# Reading a helical binder against ClpS

A binder for this site on ClpS, the ATP-dependent Clp protease adapter protein from Mycobacteriales, faces a mixed chemical surface. Tryptophans, a proline and valines lie among acidic and basic side chains. Covering nonpolar groups releases ordered water, but covering polar groups costs them their hydration, and a helical binder must balance the two.

The target sequence is: MSSPSAPLATPDVELDVHTLSSENLPWLCIVWDDPVNLMSYVTYVFQTVLGFSKKRATELMMQVHTEGKAVVSSGEKDKVEGDVKKLHTAGLWATMQQAG

The starting binder, an 88-residue miniprotein, is: GEEEEEEIQERLEEFVEEFREMMYRARRAYDPGDLEDLLREMYRFHDRVVEFAENNEEYSMYYNFLDMMQNRIEYLIDEVERKLRRLR

Folding the sequences together gives this model.
């Protein structure tokens, strides 16, 4: 009857999530290697959809090509969900997961 | 809730890894027997992806991903079937 009271009721309920460091880990947007899309198209999408320089977009595209995937965006869940949706609209394989 | 979304995301990542491995095998295999075995695996994989998509229709973000996956599996199957016909 006594054990669950304090941690359930007071600190976590009243605090914003951003004050809990482990639960506030960023979300990650991951793009996967895809045989349908040309490498130059992937680079273009990284520039236009995610705002990377051509140099950085090329590095990320090469990582996707050689390692099978790359993290291309991170941040709050809603931001990353938006990035994933934009990448899907552009025809790229993307998923998201929380860092950790 | 949040745990269910995590499980879906893990499953999608597993599908991508399986597809990538099948694509690699399809492009390196030239023995008709190996290609026939691969085709059976690809049809079973396609069925699993279709079933997963049907069970999760309510998650619109994943619908586009799963639709793209189904189409890519179908293209790979067609590629392997054409390769088999050339080897006969």
């Amino acid at each position: 009857m006594s054990s669950p009271s304090a941690p359930l009721a007071t600190p976590d309920v009243e605090l914003d999530v951003h004050t809990l460091s482990s639960e506030n880990l960023p979300w990650l947007c991951i793009v996967w290697d895809d045989p349908v899309n040309l490498m130059s198209y992937v680079t273009y999408v990284f520039q236009t959809v995610l705002g990377f320089s051509k140099k950085r977009a090329t590095e990320l595209m090469m990582q996707v090509h050689t390692e099978g995937k790359a993290v291309v965006s991170s941040g709050e869940k809603d931001k990353v969900e938006g990035d994933v949706k934009k990448l899907h609209t552009a025809g790229l394989w993307a998923t998201m997961q929380q860092a950790g | 809730g949040e745990e269910e979304e995590e499980e879906i995301q893990e499953r999608l990542e597993e599908f991508v890894e399986e597809f990538r491995e099948m694509m690699y095998r399809a492009r390196r295999a030239y023995d008709p027997g190996d290609l026939e075995d691969l085709l059976r695996e690809m049809y079973r994989f396609h069925d699993r992806v279709v079933e997963f998509a049907e069970n999760n229709e309510e998650y619109s973000m994943y619908y586009n991903f799963l639709d793209m996956m189904q189409n890519r599996i179908e293209y790979l199957i067609d590629e392997v079937e054409r390769k088999l016909r050339r080897l006969r």

All structures and outcomes here are computed, and none has been tested by experiment. Each candidate is made from the running best, initially the starting binder, and compared with it. Edits always refer to the binder.

## 1. Asn64Gly and Phe65Tyr

In the binder's third helix, Asn64 rests against the target's His88, and Phe65 against its His88, Trp93, Ala94 and Thr95. Is this candidate predicted to bind at least as well as the running best?

No, it falls short, and no reliable binding arrangement emerges. Glycine may loosen the helix, or tyrosine's hydroxyl may be buried without a partner; the two effects cannot be separated.

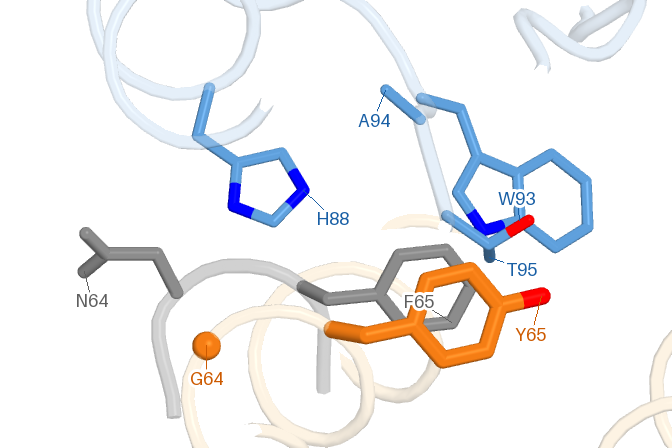
Phe65Tyr and Asn64Gly beside the target's His88, Trp93, Ala94 and Thr95, with old side chains gray, new ones orange and target residues blue. Here and below, any dashes link polar atoms that lie close in one sampled model; the text follows the consensus of the predictions, so the two can differ.

## 2. Glu5Val, Glu13Lys, Arg20Lys and Phe65Tyr

In the first helix, Glu5 forms a salt bridge with the target's Lys77, Glu13 touches its Trp32 and Thr95, and Arg20 its Gly68. Phe65 sits as before. Does predicted binding go down?

Yes, it goes down, again without a dependable pose. The shared Phe65Tyr is a suspect, though removing acids near the target's lysines could also matter.

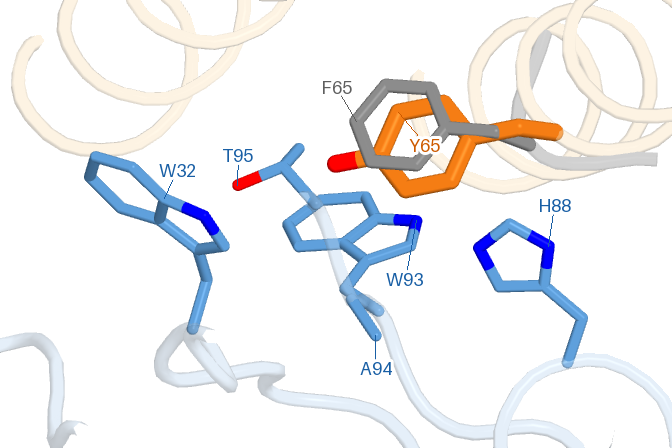
Phe65Tyr, laid onto the earlier design's pose, near the target's Trp32, His88 and Trp93.

## 3. Met69Gly

Met69, in the third helix, lies against the target's Trp93. Should someone ordering this candidate expect better or worse binding?

Better; predicted binding improves, and this becomes the running best. Gly69 only grazes Trp93, but binder Phe65 reaches the target's Trp32, and Glu13 and Arg20 form salt bridges with its Lys69 and Asp33. Binder Glu5 loses its bridge, and Gln9 its hold on the target's Met96. Removing bulk may let the helices settle differently.

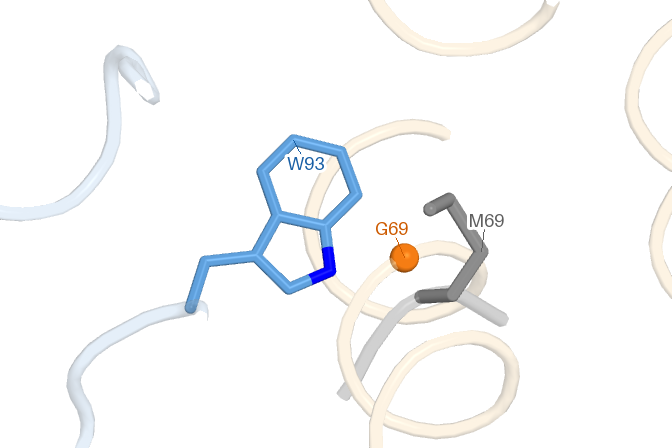
Met69Gly beside the target's Trp93.

## 4. Arg27Tyr

Arg27, in the first helix, has no lasting contact with the target. Does the edit weaken or strengthen the modelled association?

It does neither, and is not kept. Tyrosine merely brushes the target's Pro35, probably covering too little surface to matter.

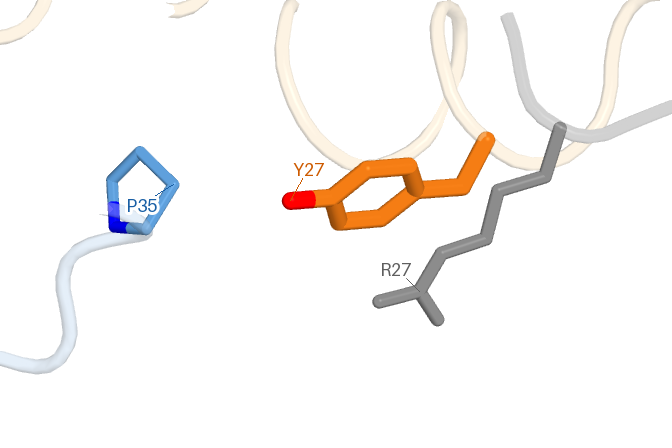
Arg27Tyr near the target's Pro35.

## 5. Gln9Thr

Gln9, in the first helix, now touches and hydrogen-bonds to the target's Gln97. Is this candidate expected to equal the running best?

Yes, and it surpasses it, so the edit is carried forward. Thr9 touches Gln97 without the hydrogen bond. Binder Glu5 regains its bridge to the target's Lys77, while Glu13 loses its bridge to Lys69. These exchanges do not clearly explain the gain.

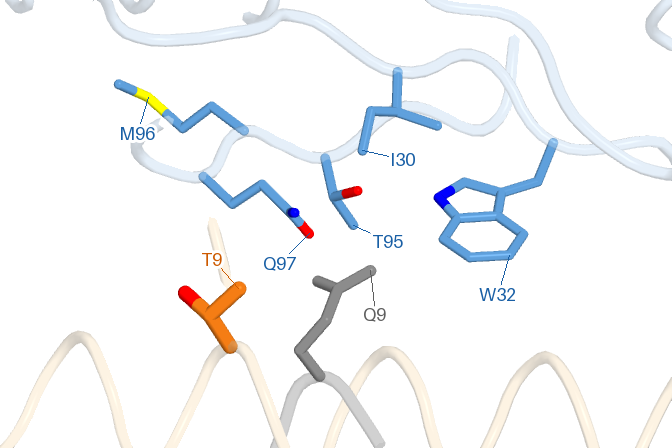
Gln9Thr near the target's Trp32, Thr95, Met96 and Gln97.

## 6. Glu13Gln and Met61Leu

Glu13 leans on the target's Trp32, and Met61, in the third helix, on its Val84 and Met96. Does modelled binding decline?

No, it rises instead, and both edits are kept. Gln13 stays on Trp32 and adds a hydrogen bond to the target's Gln97, while Leu61 meets its Glu81, Val84 and Lys85. An amide is easier to bury than a charge and can donate hydrogen bonds, which may help, but either edit could be responsible.

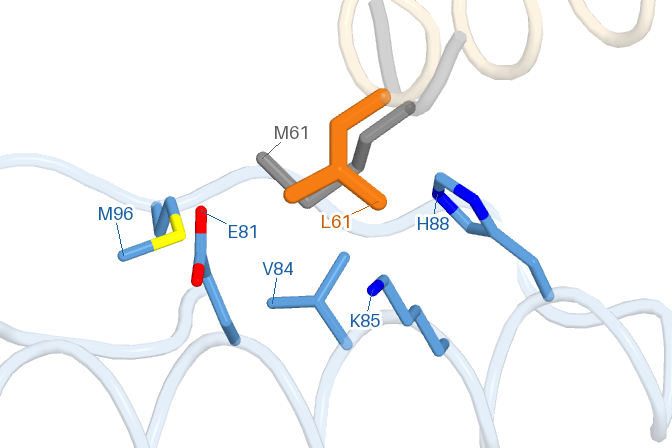
Met61Leu among the target's Glu81, Val84, Lys85, His88 and Met96.

## 7. Val16Ala, Arg20Trp, Arg72Phe and Leu76Ile

Val16 touches the target's Trp32 and Trp93. Arg20 touches its Gly68 and hydrogen-bonds to its Thr66 backbone. Arg72 lies across the target's Asp34, Pro35, Val36 and Trp93, with a salt bridge to Asp34 and a hydrogen bond to the Gly91 backbone. Leu76 has no regular partner. Is predicted binding better or worse?

Far better, and all four edits enter the running best. Ala16 retains both tryptophans. Trp20 covers the target's Asp33, Glu67 and Gly68 and hydrogen-bonds to Asp33. Phe72 keeps arginine's packing partners without its polar bonds, and Ile76 reaches Pro35. Binder Leu12 and Gln13 also engage the target's Thr95. Broader nonpolar burial plausibly outweighs the lost salt bridge, though no edit can be credited alone.

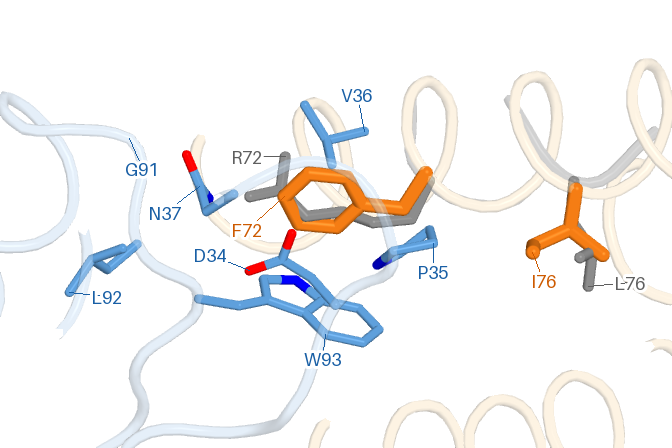
Arg72Phe and Leu76Ile beside the target's Asp34, Pro35, Val36 and Trp93.

## 8. Gln13Ile, Phe19Tyr, Trp20His and Met68Ile

Gln13 hydrogen-bonds to the target's Thr95 and Gln97, Phe19 touches its Pro35 and Trp93, and Trp20 bonds to its Asp33. Met68 spans the target's His88, Gly91, Leu92 and Trp93. Do these edits weaken or strengthen the computed association?

They weaken it greatly and are dropped. Tyr19 keeps its partners, but Ile13 cannot make the hydrogen bonds, His20 touches only the target's Gly68, and Ile68 misses Gly91 and Leu92. The losses probably add up.

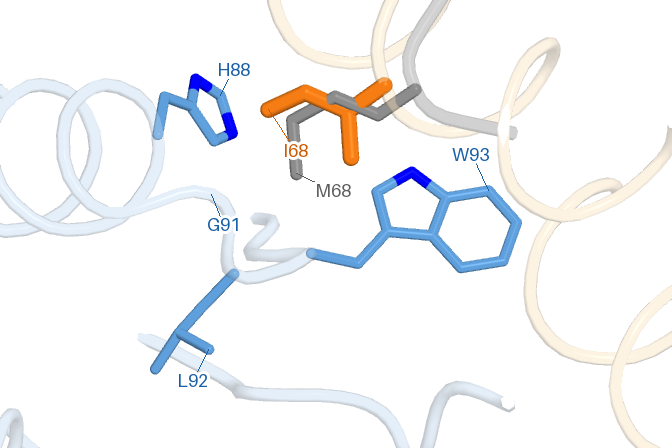
Met68Ile beside the target's His88, Gly91, Leu92 and Trp93.

## 9. Glu2Ser

Glu2, at the start of the first helix, makes no steady contact. Does this candidate reach the running best's predicted binding?

Yes, it roughly matches it, without replacing it. Serine also stays clear of the target, which likely explains the tie, although binder Phe65 picks up the target's Trp32.

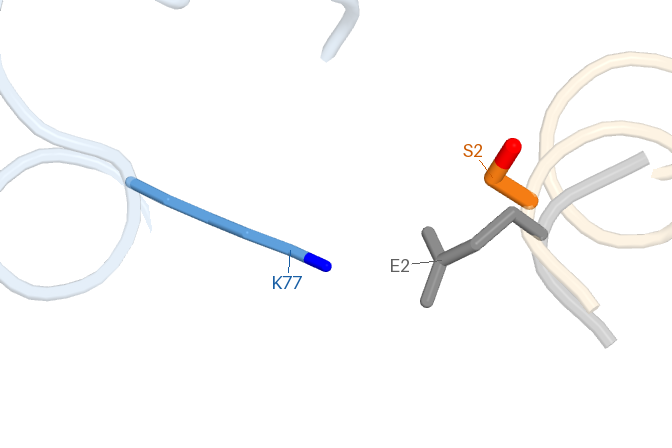
Glu2Ser with the target's Lys77.

## 10. Glu2Ala, Gly69Asp, Phe72Leu and Ile76Met

Glu2 is free and Gly69 skims the target's Trp93. Phe72 covers its Asp34, Pro35, Val36 and Trp93, and Ile76 its Pro35. Does predicted binding fall?

Yes, steeply, and the candidate has no trustworthy pose. Aspartate may force a charge against Trp93, and leucine offers less surface than phenylalanine, but neither explanation is isolated.

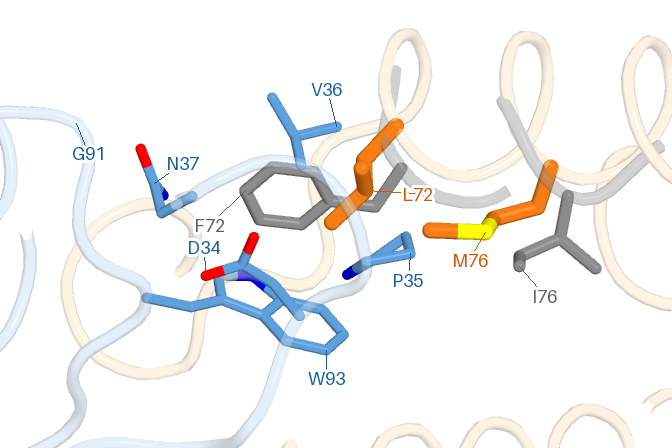
Phe72Leu and Ile76Met, laid onto the earlier design's pose, near the target's Asp34, Pro35, Val36 and Trp93.

## 11. Asp67Met

Binder Asp67, in the third helix, has no stable target partner. Would ordering this candidate bring better or worse predicted binding?

Neither; it is about the same and is set aside. Methionine finds no partner either, so its nonpolar surface presumably goes unused. Binder Phe65 gains the target's Trp32, while Asn64 leaves its His88.

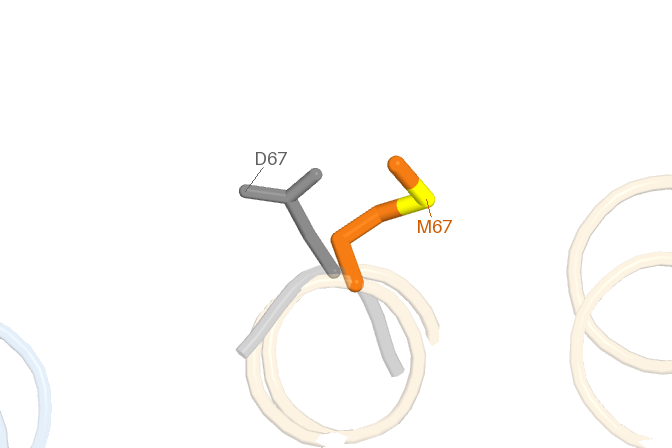
Asp67Met, with no target residue close enough to draw.

## 12. Glu17Thr, Leu61Tyr, Phe72Trp and Ile76Phe

Glu17 touches the target's Trp32 and forms a salt bridge with its Lys69. Leu61 now meets its Val84, His88 and Met96, while Phe72 and Ile76 share its Pro35. Is the modelled association weakened or strengthened?

It is much weakened. Thr17 loses the bridge, Tyr61 has no steady contact, and binder Trp20 loses its bond to the target's Asp33. The larger side chains at 72 and 76 gain no partners, suggesting that extra bulk does not offset these losses.

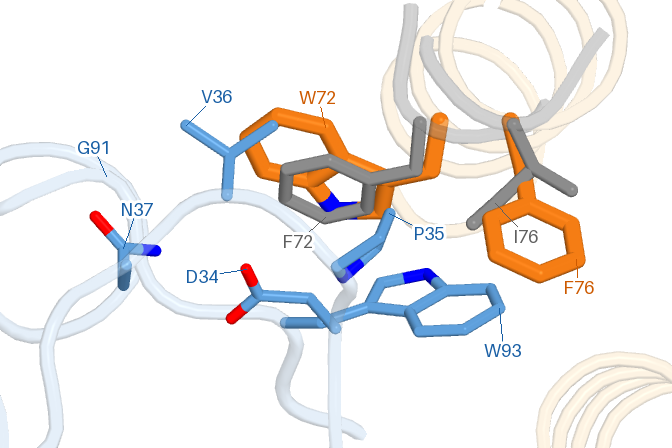
Phe72Trp and Ile76Phe beside the target's Asp34, Pro35, Val36 and Trp93.

## 13. Asp34Glu and Asn64Thr

The binder's own Asp34, in its second helix, is off the interface, and Asn64 touches the target's His88. Is this candidate predicted to hold its own?

Yes, it is about level, and the running best stands. Binder Glu34 remains uninvolved, Thr64 keeps His88, and Phe65 adds the target's Trp32. Another small polar side chain apparently serves at 64.

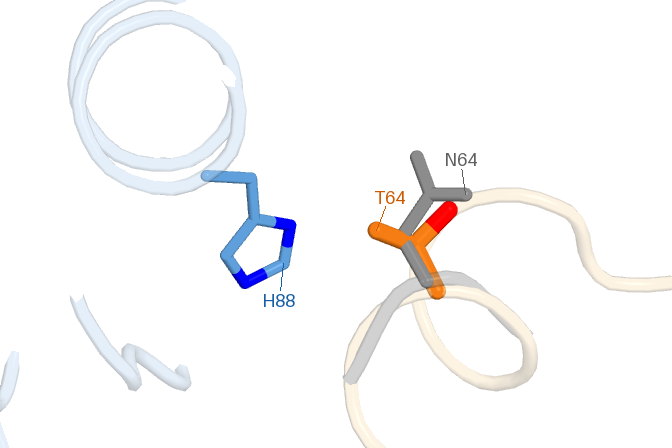
Asn64Thr beside the target's His88.

## 14. Glu17Val and Phe65Ala

Glu17 engages the target's Trp32 and Lys69. Phe65 lies on its Trp93, Ala94 and Thr95, with a backbone hydrogen bond to Trp93. Does computed binding decrease?

Yes, sharply. Val17 loses both partners, and Ala65 retains only the backbone bond. Binder Gln13, Trp20 and Leu61 also shed contacts. Losing the ring probably leaves a gap, though the missing salt bridge may matter too.

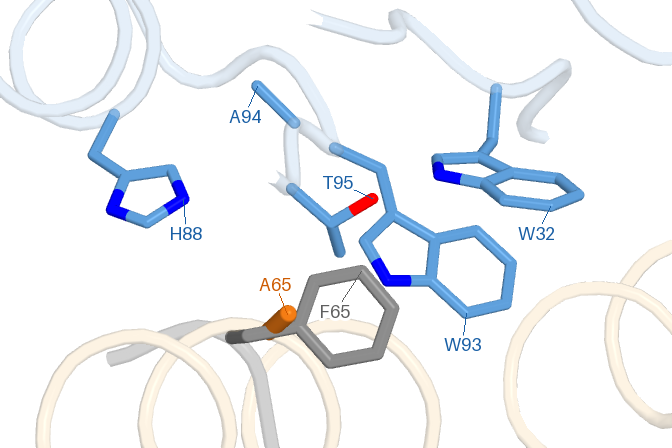
Phe65Ala near the target's Trp32, Trp93, Ala94 and Thr95.

## 15. Glu5Met and Met68Trp

Glu5 pairs with the target's Lys77, and Met68 runs along its His88, Gly91, Leu92 and Trp93. Is this a better or worse candidate to order?

Far worse; predicted binding drops. Met5 has no partner. Trp68 hydrogen-bonds to the His88 backbone but packs only against Gly91. Binder Glu17 and Trp20 lose their polar bonds as well, suggesting that the rigid ring may displace the binder.

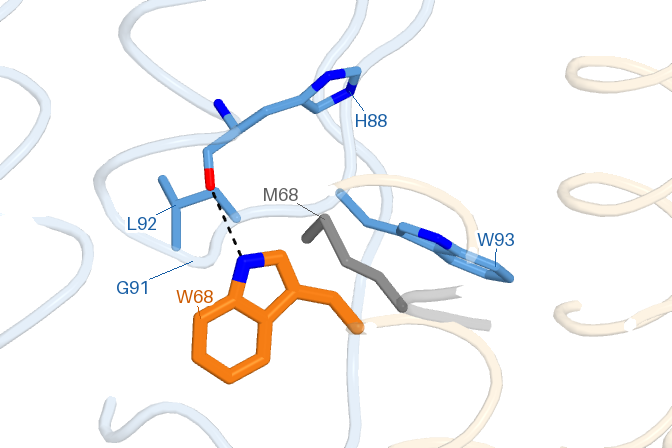
Met68Trp beside the target's His88, Gly91, Leu92 and Trp93.

## 16. Pro32Val

Binder Pro32, in the second helix, makes no persistent target contact. Does valine loosen or tighten the predicted association?

It does neither and is not adopted. The contacts are unchanged, probably because this position lies away from the target.

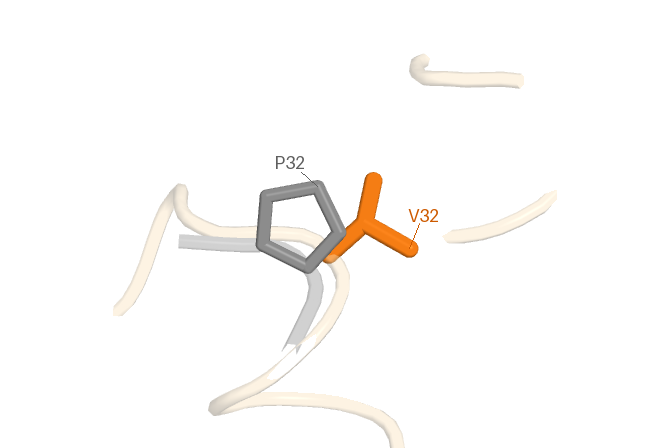
Pro32Val, with no target residue close enough to draw.

## 17. Glu17Arg, Phe19Val, Arg27Lys and Phe72Leu

Glu17 pairs with the target's Lys69, Phe19 and Phe72 both touch its Pro35 and Trp93, and Arg27 just reaches its Pro35. Is this candidate expected to match the running best?

No, it falls far short, with no convincing pose. Arginine could repel Lys69, and removing both rings could uncover Pro35 and Trp93. Their separate shares are unknown.

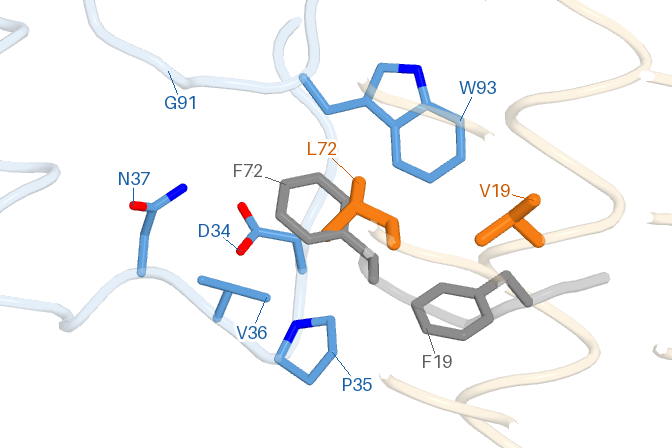
Phe72Leu and Phe19Val near the target's Asp34, Pro35, Val36 and Trp93.

## 18. Asp31Glu and Asn64Thr

Asp31 sits in a binder loop without a target partner, and Asn64 touches the target's His88. Does predicted binding slip?

No, it stays about level, and neither edit is kept. Glu31 is uninvolved, Thr64 retains His88, and binder Phe65 gains the target's Trp32. Binder Glu5 loses its bridge to the target's Lys77, suggesting that this pairing is dispensable.

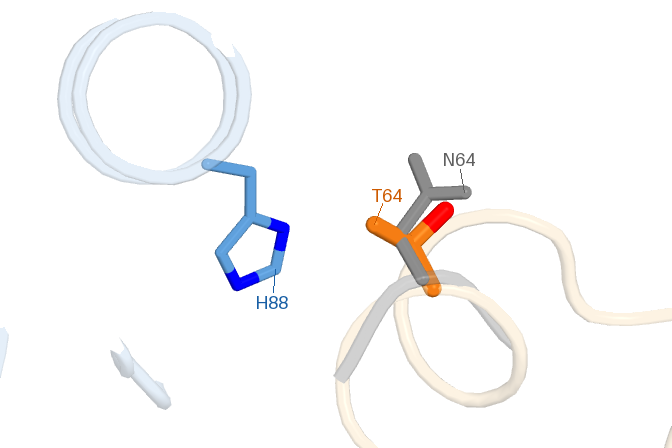
Asn64Thr next to the target's His88.

## 19. Leu61Asn, Phe65Met, Met68Ile and Phe72Met

These residues line the third helix, together covering the target from Val84 and Met96, across His88 and Trp93, to Pro35. Should better or worse binding be expected?

Far worse, in the prediction, and no credible pose remains. Adding an amide, removing both rings and shortening the reach at 68 probably disrupts the whole nonpolar face.

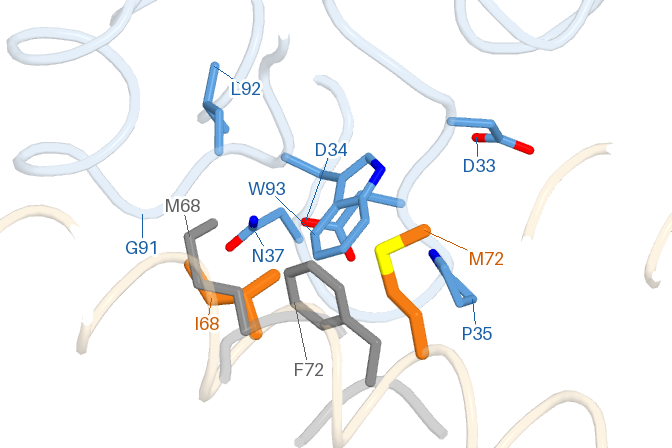
Phe72Met and Met68Ile near the target's Asp34, Pro35, Gly91, Leu92 and Trp93.

## What this target wants from a binder

The overall best is candidate 7, which combines Gln9Thr, Glu13Gln, Val16Ala, Arg20Trp, Met61Leu, Met69Gly, Arg72Phe and Leu76Ile. It has a confidently modelled interface and is predicted to bind far better than the starting binder.

Its sequence is: GEEEEEEITERLQEFAEEFWEMMYRARRAYDPGDLEDLLREMYRFHDRVVEFAENNEEYSLYYNFLDMGQNFIEYIIDEVERKLRRLR

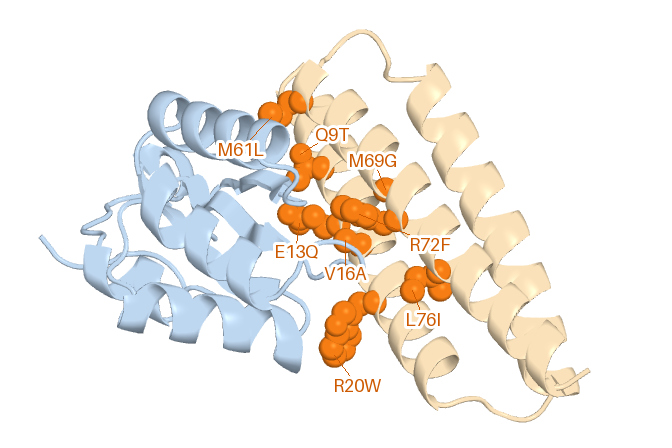
The final complex, with the target pale blue, the binder pale orange and side chains that differ from the start as orange spheres.

The predictions favor a nonpolar face, built from the first and third helices, over the target's Trp93 and Pro35. On the binder, that means phenylalanines at 19, 65 and 72, flexible methionine at 68, and aliphatic side chains at 61 and 76, with Met23 and Tyr75 also covering Pro35. Small residues sit at 16 and 69, where glycine improves on methionine by itself, as threonine does on glutamine at 9.

Around this core, the predictions favor matched polar groups: binder Gln13 for the target's Thr95 and Gln97, Glu17 for its Lys69, and Trp20 for its Asp33. Edits at binder positions 2, 27, 31, 32, 34 and 67, or threonine at 64, offer little on the evidence here.

The predictions argue against shrinking the phenylalanines, adding a hydroxyl at 65, placing charge at 69, removing the acid at 17, or putting branched or bulky side chains at 68. Each of these warnings comes from grouped edits, so they apply more firmly to the combinations than to any single position.